The target was a bacterial protein containing a TetR-type helix-turn-helix domain, a fold typical of transcriptional regulators. The site spanned several helices and adjoining loops, with a cluster of acidic side chains and a neighbouring tryptophan. All structures and binding effects described here were computed, not measured, and may be mistaken.

Target sequence: MARATRTAGTSGTGPSATRHHGNRHGRSEQARLAVLNAADDLLVEKGFAGVTMEGIATRAGVAKQTIYRWWSTKTDVLMDAFLQDVAEDLAVRDSGDLAVDLRAYLHDLAWFLSASDSGAVFRALIAQAQHDPEFAQDFRSRCLDQQRRRDRRALERAAERGELPPGLDLVAEADQLMGPLYYRVLVTGEPVGQDFTDRLVDAFLHRHGLTAPATD

Starting minibinder (69 residues): MQNVGGYTKKEKKEQLTEMARKARAKSDDPDDDAEIDRFISALKHDDSLTDADLYEIYKRIRYMKREMS

A model of the two together, with the target as the first chain:
């Protein structure tokens, strides 16, 4: 069932004219984005337990019944907030050079998971999934499976180019490559800056005989 | 901005500058362009920015990116 469209947004700030042509969104999409922005902001300000549907609606300037037409729960809102940015923020570059693409991706992933508001949302969704089996299934199918595909995409492209040993288990290789990053972000809180992510890539490349003589 | 993973202020400024540059490349609105250019200048030249200032810049860039997508 399609979500209901709302018309309750405030219109026009006066005679200075309509929005520029660069704005691509109608009023209901602008309201939807305001809800997502409010959810991100409240999560960071108050933590997951402090986020409520009413609080999101108030912060976004949207009627309570409007938000409930689009989302049933705060976790639904937060999942859409995560999904709004993730494809762009974690876009997998295809330069044709595996090392270049992996370094860029892990650097972006580290920032995304540890510093961005979308990363805070992801951590909250992971935690919620531990307590709610029905949500866990939804989270896996809509978020986690897609994230794991992004994590291995550069490896898949390199395999297609013939640059990796045939028959390599790319799921296991991506888990080994990315696992220490997820472990630090979710468990230890230790640094995940460029020195750390480059060491993960270097170890992967060395294991598969893909490194040039050291200049790193 | 969350600080899981221990980013320094310098690293945060570098990341925010890259975010701003990506938004700048997608922008087709002169007012957005000017605001993004002010952010890049402040990130580069203003040594007095606090972590709270950096978070407000991050949040504004996030809002602008969503409008552009």
């Amino acid at each position: 069932m399609a979500r209901a469209t709302r018309t309750a947004g405030t219109s026009g700030t006066g005679p200075s004219a309509t929005r520029h042509h660069g704005n691509r969104h109608g009023r209901s999409e602008q309201a939807r984005l305001a809800v997502l922005n409010a959810a991100d902001d409240l999560l960071v300000e108050k933590g997951f337990a402090g986020v409520t549907m009413e609080g999101i609606a108030t912060r976004a300037g949207v009627a309570k019944q409007t938000i409930y037409r689009w989302w049933s729960t705060k976790t639904d809102v937060l999942m859409d907030a995560f999904l709004q940015d993730v494809a762009e923020d974690l876009a997998v570059r295809d330069s044709g050079d595996l090392a270049v693409d992996l370094r860029a991706y892990l650097h972006d992933l580290a920032w995304f998971l540890s510093a961005s508001d979308s990363g805070a949302v992801f951590r909250a969704l992971i935690a919620q999934a531990q307590h709610d089996p029905e949500f866990a299934q939804d989270f896996r199918s809509r978020c986690l499976d897609q994230q794991r595909r992004r994590d291995r995409r550069a490896l898949e492209r390199a395999a297609e180019r013939g640059e990796l040993p045939p028959g390599l288990d790319l799921v296991a290789e991506a888990d080994q490559l990315m696992g220490p990053l997820y472990y630090r972000v979710l468990v230890t809180g230790e640094p995940v800056g460029q020195d750390f992510t480059d060491r993960l890539v270097d170890a992967f490349l060395h294991r598969h005989g893909l490194t040039a003589p050291a200049t790193d | 901005m969350q600080n899981v993973g221990g980013y320094t202020k310098k690293e945060k400024k570098e990341q925010l500058t890259e975010m701003a540059r990506k938004a700048r490349a997608k922008s087709d609105d002169p007012d957005d362009d000017a605001e993004i250019d002010r952010f890049i200048s402040a990130l580069k030249h203003d040594d007095s920015l606090t972590d709270a200032d950096l978070y407000e810049i991050y949040k504004r860039i996030r809002y602008m990116k969503r409008e552009m997508s």

The binder met the target through its N-terminal loop, helix 1 and helix 3. Each variant was made from, and compared with, the best design up to that point, called the template. All replacements were in the binder.

## Variant 1: Met68Ile

Met68Ile, at the end of helix 3, was far inferior by the score. Met68 had no consistent contact with the target, yet the variant could not be placed reliably. The contacts did not explain this, although a β-branched isoleucine may have suited the helix less well than methionine.

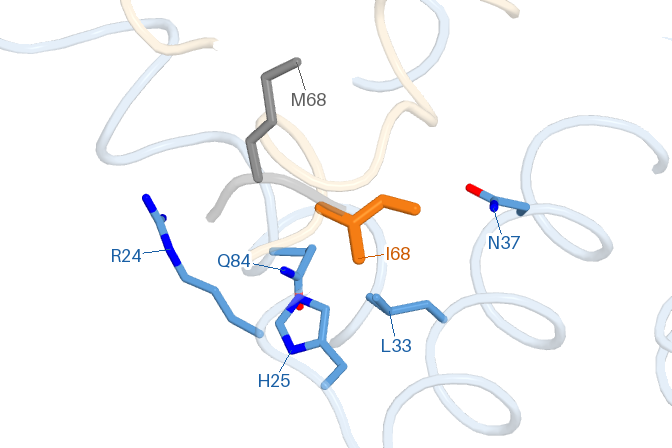
Met68Ile laid onto the template's pose near target His25 and Gln84, with the old side chain gray, the new one orange and target residues blue. Throughout, dashed lines are the polar contacts of just the one model drawn; the text counts only contacts that most of the models share.

## Variant 2: Tyr55His + Ser69Met

Predicted affinity fell sharply with Tyr55His + Ser69Met. In helix 3, Tyr55 had rested against target Asp117 and hydrogen-bonded to it, while the C-terminal Ser69 had bonded to target Gln84 and, through its backbone, His25. The variant had no dependable binding mode. Both replacements removed a hydroxyl, and either could have been responsible.

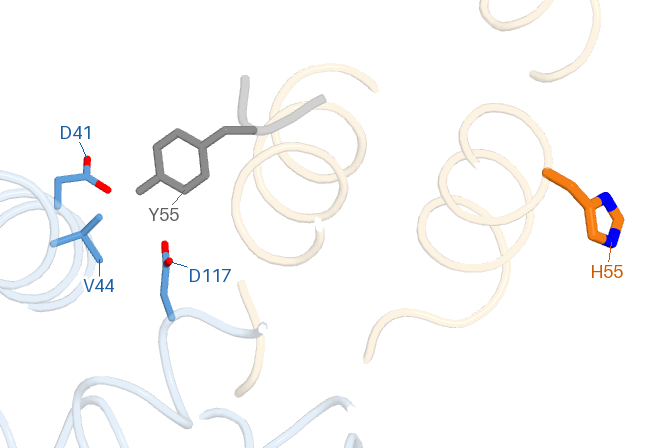
Tyr55His laid onto the template's pose, with target Asp41, Val44 and Asp117.

## Variant 3: Val4Gln + Glu67Ala

Val4Gln + Glu67Ala was superior by the score and became the template. In the N-terminal loop, Gln4 retained a backbone hydrogen bond to target Ser114 and reached Arg123 with its polar side chain. In helix 3, Ala67 kept the backbone bond to target His25. Binder Lys59 gained a salt bridge to Asp41, and binder Arg62 exchanged its bridges to Asp41 and Asp117 for one to Asp85 and a hydrogen bond to Ser118. Removing a glutamate near an acidic surface may have helped, but neither replacement was tested alone.

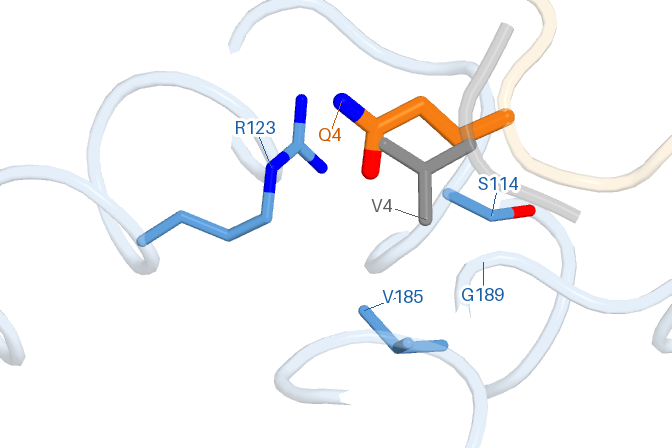
Val4Gln with target Ser114, Arg123, Val185 and Gly189.

## Variant 4: Met68Ile

Met68Ile, made on the new template, caused a large fall in predicted affinity. Met68 only grazed target His25, and the isoleucine variant again could not be positioned with confidence. The repeated result suggested an effect on the end of helix 3 itself.

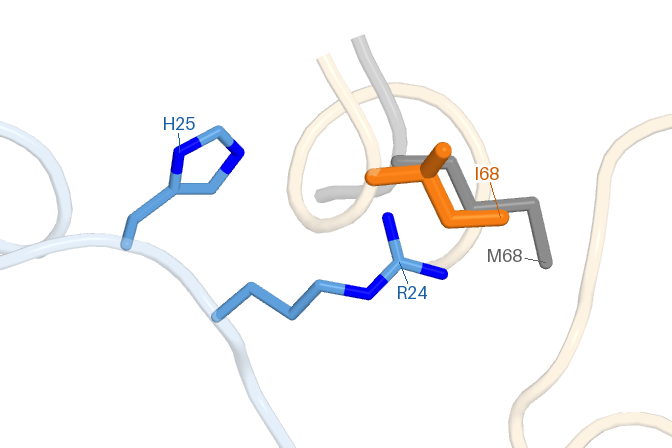
Met68Ile laid onto the template's pose, with target Arg24 and His25.

## Variant 5: Arg66Leu

By the score, Arg66Leu in helix 3 was far inferior. Arg66 had formed salt bridges to target Asp40 and Asp85, hydrogen-bonded to Asn37 and the Ala81 backbone, and lain against Gln84. With leucine, the modelled placement became unreliable. A shorter, nonpolar side chain could supply neither the charge nor the hydrogen bond donors of arginine, which probably explained the loss.

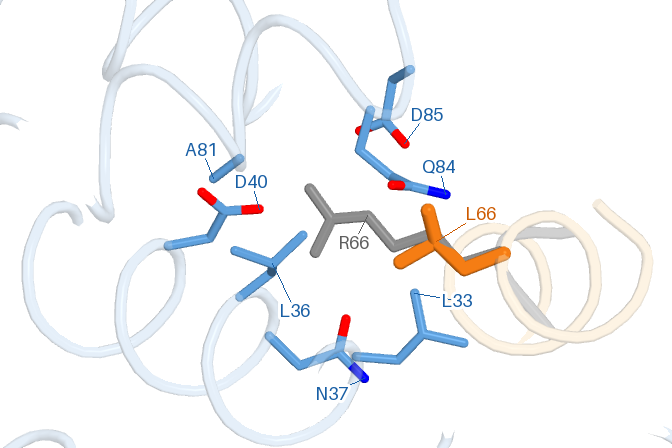
Arg66Leu laid onto the template's pose, among target residues including Asn37, Asp40, Ala81 and Asp85.

## Variant 6: Lys12Ile

Predicted affinity rose with Lys12Ile in helix 1, and the replacement was carried forward. Both side chains lay against target Trp111, so no new partner was gained. Isoleucine presumably offered the indole ring a better nonpolar surface than the flexible, charged lysine.

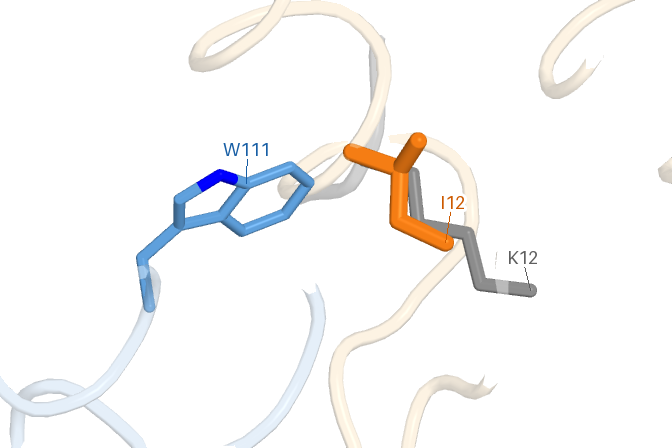
Lys12Ile beside target Trp111.

## Variant 7: Met1Phe + Gln15Tyr

Met1Phe + Gln15Tyr was about level with the template by the score and was not kept. At the N-terminus, phenylalanine touched target Trp111 as methionine had. In helix 1, Tyr15 also stayed against Trp111, but traded the glutamine's hydrogen bond to target His107 for packing. Binder Gln4 gained a bond to the target's Val185 backbone. Together, the two aromatic rings brought no net benefit.

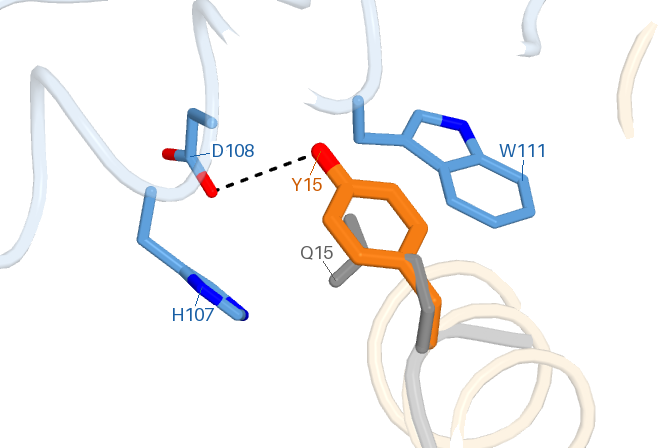
Gln15Tyr with target His107, Asp108 and Trp111.

## Variant 8: Asp28Tyr

Asp28Tyr, in the loop after helix 1, left predicted affinity essentially unchanged, and the template stood. Neither residue engaged the target consistently, which probably explained the tolerance. Binder Arg66 lost its packing against target Asp85 without evident cost.

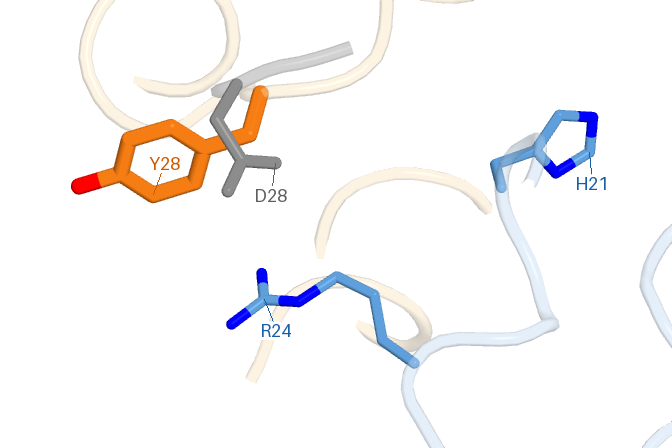
Asp28Tyr near target His21 and Arg24.

## Variant 9: Lys65Arg

The score did not separate Lys65Arg from the template, which was retained. Both residues reached from helix 3 to form salt bridges with target Glu88 and Asp89. Either long, positive side chain appeared to suit this acidic pair.

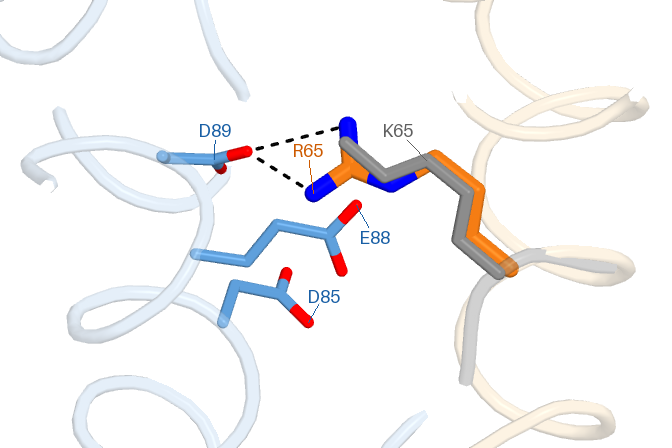
Lys65Arg with target Asp85, Glu88 and Asp89.

## Variant 10: Arg62Asp + Arg66His

Predicted affinity fell steeply with Arg62Asp + Arg66His. These arginines, one turn apart in helix 3, had each bridged target Asp40 and Asp85, and without them no trustworthy complex was obtained. Aspartate would be expected to repel those carboxylates, while histidine is shorter than arginine and mostly uncharged. Since replacing Arg66 alone had already been very costly, the contribution of position 62 remained unresolved.

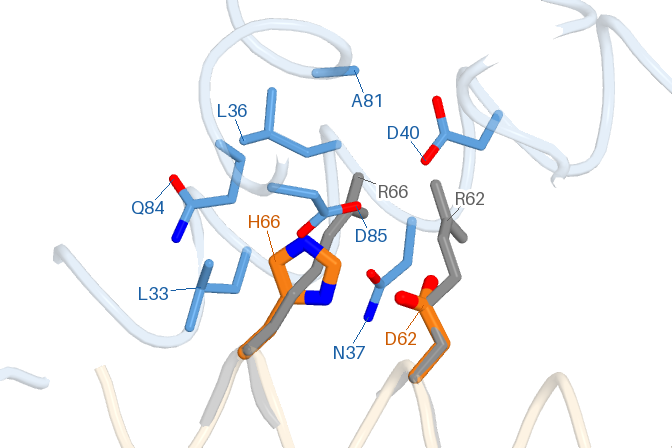
Arg62Asp + Arg66His laid onto the template's pose, with target residues including Asn37, Asp40, Gln84 and Asp85.

## Variant 11: Lys59Leu

Lys59Leu, also in helix 3, proved far inferior by the score. Lys59 had formed salt bridges to target Asp41 and Asp117, and the leucine variant's position on the target was uncertain. Leaving two carboxylates facing a nonpolar side chain was the likely cause.

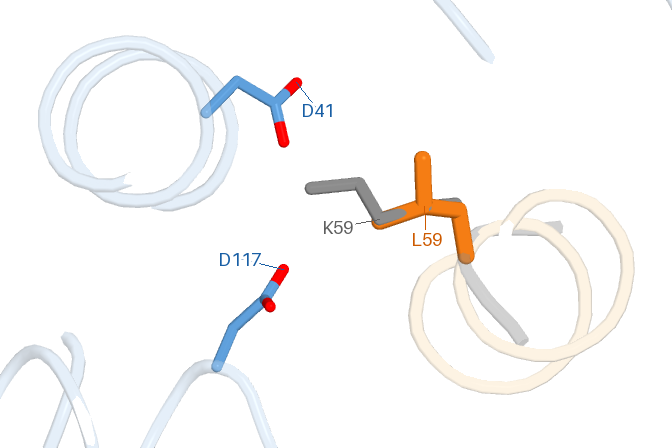
Lys59Leu with target Asp41 and Asp117.

## Variant 12: Asn3Asp + Lys65Leu

A large fall in predicted affinity followed Asn3Asp + Lys65Leu. Loop position 3 made only glancing contact near target Ser114 before and after, whereas Leu65 lost the salt bridges to target Glu88 and Asp89. Binder Lys22 picked up Glu88, but Lys59 lost Asp117 and Arg66 lost its bond to the Ala81 backbone. The missing charge at position 65 was a plausible cause, though the added aspartate could not be excluded.

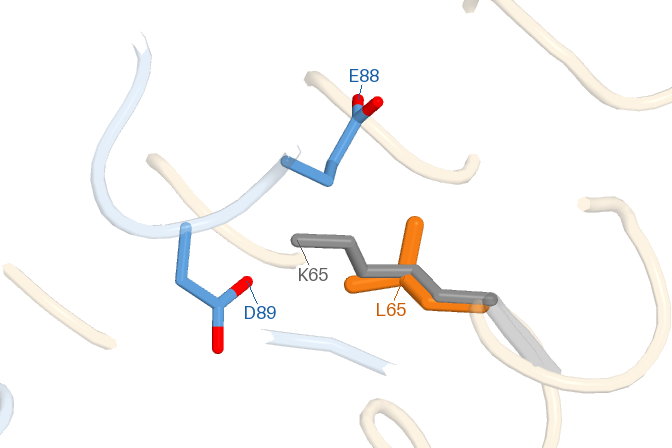
Lys65Leu with target Glu88 and Asp89.

## Variant 13: Tyr63Thr

Tyr63Thr in helix 3 was inferior by the score. Tyr63 had lain against target Asn37 and hydrogen-bonded to Asp41, while threonine only brushed Asn37. Binder Lys59 lost its bridges to Asp41 and Asp117, which Arg62 took over while releasing Asp85. Threonine's hydroxyl was apparently too close to the backbone to substitute for tyrosine's.

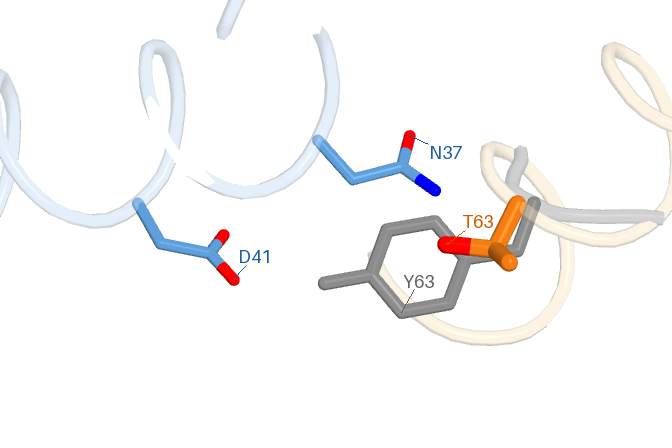
Tyr63Thr with target Asn37 and Asp41.

## Variant 14: Leu16Trp

With Leu16Trp in helix 1, predicted affinity fell greatly. Leu16 had rested on target Trp111, but the new tryptophan found no lasting partner and the binder moved on the target. Binder Met1 lost Trp111, Tyr7 lost its bond to the Ala110 backbone, and Gln15 lost its bond to His107. The indole was probably too bulky for this position.

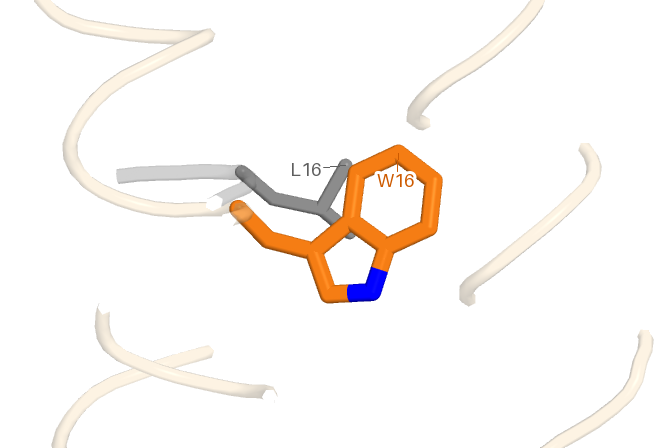
Leu16Trp, with the old binder laid onto the new pose and no target residue near enough to be drawn.

## Variant 15: Gln4Lys

Gln4Lys made no appreciable difference to predicted affinity and was not adopted. Lysine preserved the loop's backbone bond to target Ser114 and lay against Arg123, despite their shared positive charge. Binder Ser69 regained a backbone bond to target His25. The result suggested that position 4 did not specifically require glutamine.

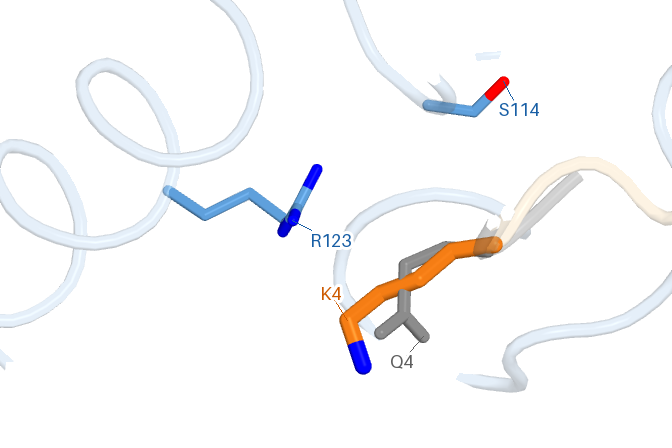
Gln4Lys with target Ser114 and Arg123.

## Variant 16: Tyr63Phe

Predicted affinity fell with Tyr63Phe. The ring lost its contacts with target Asn37 and Asp41 and lay against target Pro15 instead. Binder Arg62 took Asp117 from Lys59, and Ser69 lost its bond to Gln84. Taken with the threonine variant, this suggested that position 63 needed both the hydroxyl and the ring that carried it to Asp41.

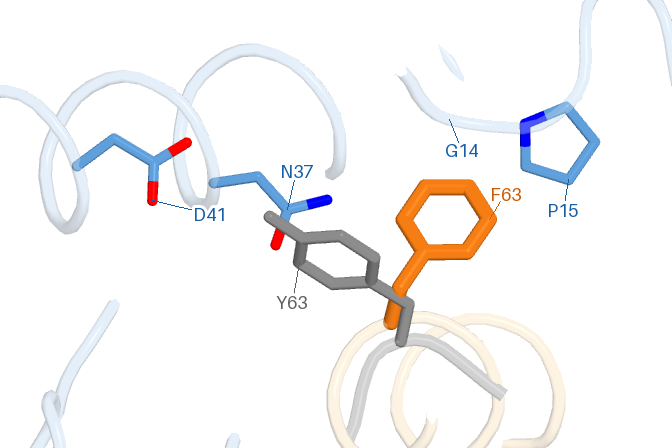
Tyr63Phe with target Gly14, Pro15, Asn37 and Asp41.

## Variant 17: Met1Ile + Lys22Gln

Met1Ile + Lys22Gln was comparable to the template by the score and was not kept. Ile1 maintained the contact with target Trp111, and binder Gln2 gained one with Ala115. In helix 1, Gln22 removed a positive charge near target Arg93 but formed no consistent contact itself. Any relief of repulsion gave no net gain in this pair.

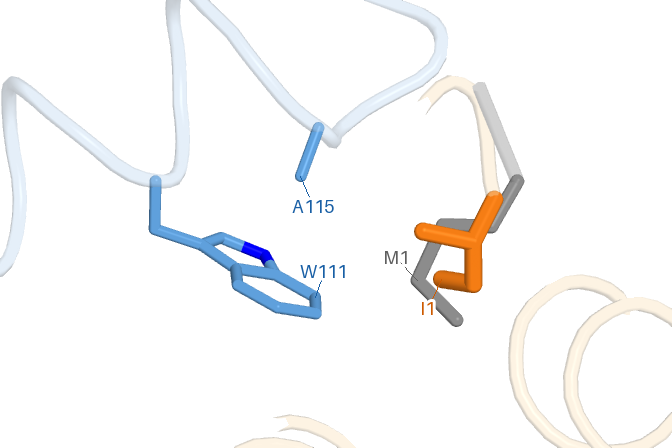
Met1Ile with target Trp111 and Ala115.

## Final design and preferences of the target

The best design was variant 6, carrying Val4Gln + Lys12Ile + Glu67Ala. It was far superior to the starting design by the score, and its interface was predicted with confidence.

Final sequence: MQNQGGYTKKEIKEQLTEMARKARAKSDDPDDDAEIDRFISALKHDDSLTDADLYEIYKRIRYMKRAMS

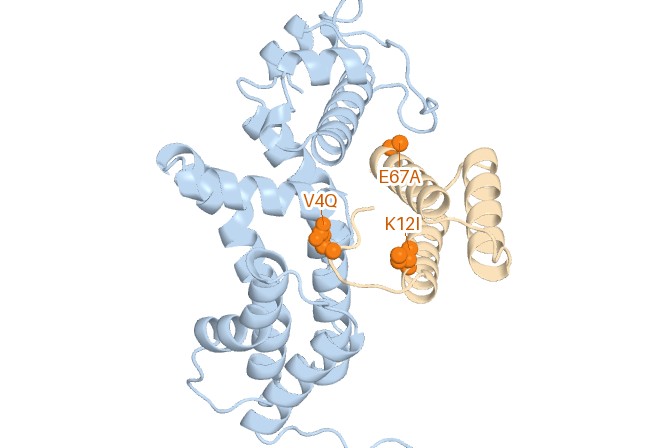
The whole final complex, with the target pale blue, the binder pale orange and side chains that differ from the start shown as orange spheres.

The predictions favored long, positive side chains along binder helix 3: Lys59 for target Asp41 and Asp117, Arg62 and Arg66 for Asp40 and Asp85, and lysine or arginine at 65 for Glu88 and Asp89. The evidence was clearest at 59 and 66, where single replacements by leucine were very costly. Tyrosine was preferred at 63, bonding to Asp41, while Tyr55 and Tyr58 lay against Asp117, although neither was tested alone.

Around target Trp111, the predictions favored moderately sized nonpolar residues, namely binder Ile12 and Leu16, accompanied by Tyr7 and a hydrophobic residue at position 1. The N-terminal loop was held by backbone bonds to target Ser114 and Val192, and position 4 accepted glutamine or lysine. The predictions argued against removing positive charge from the contact face of helix 3, against threonine or phenylalanine at 63, against tryptophan at 16, and against isoleucine at 68.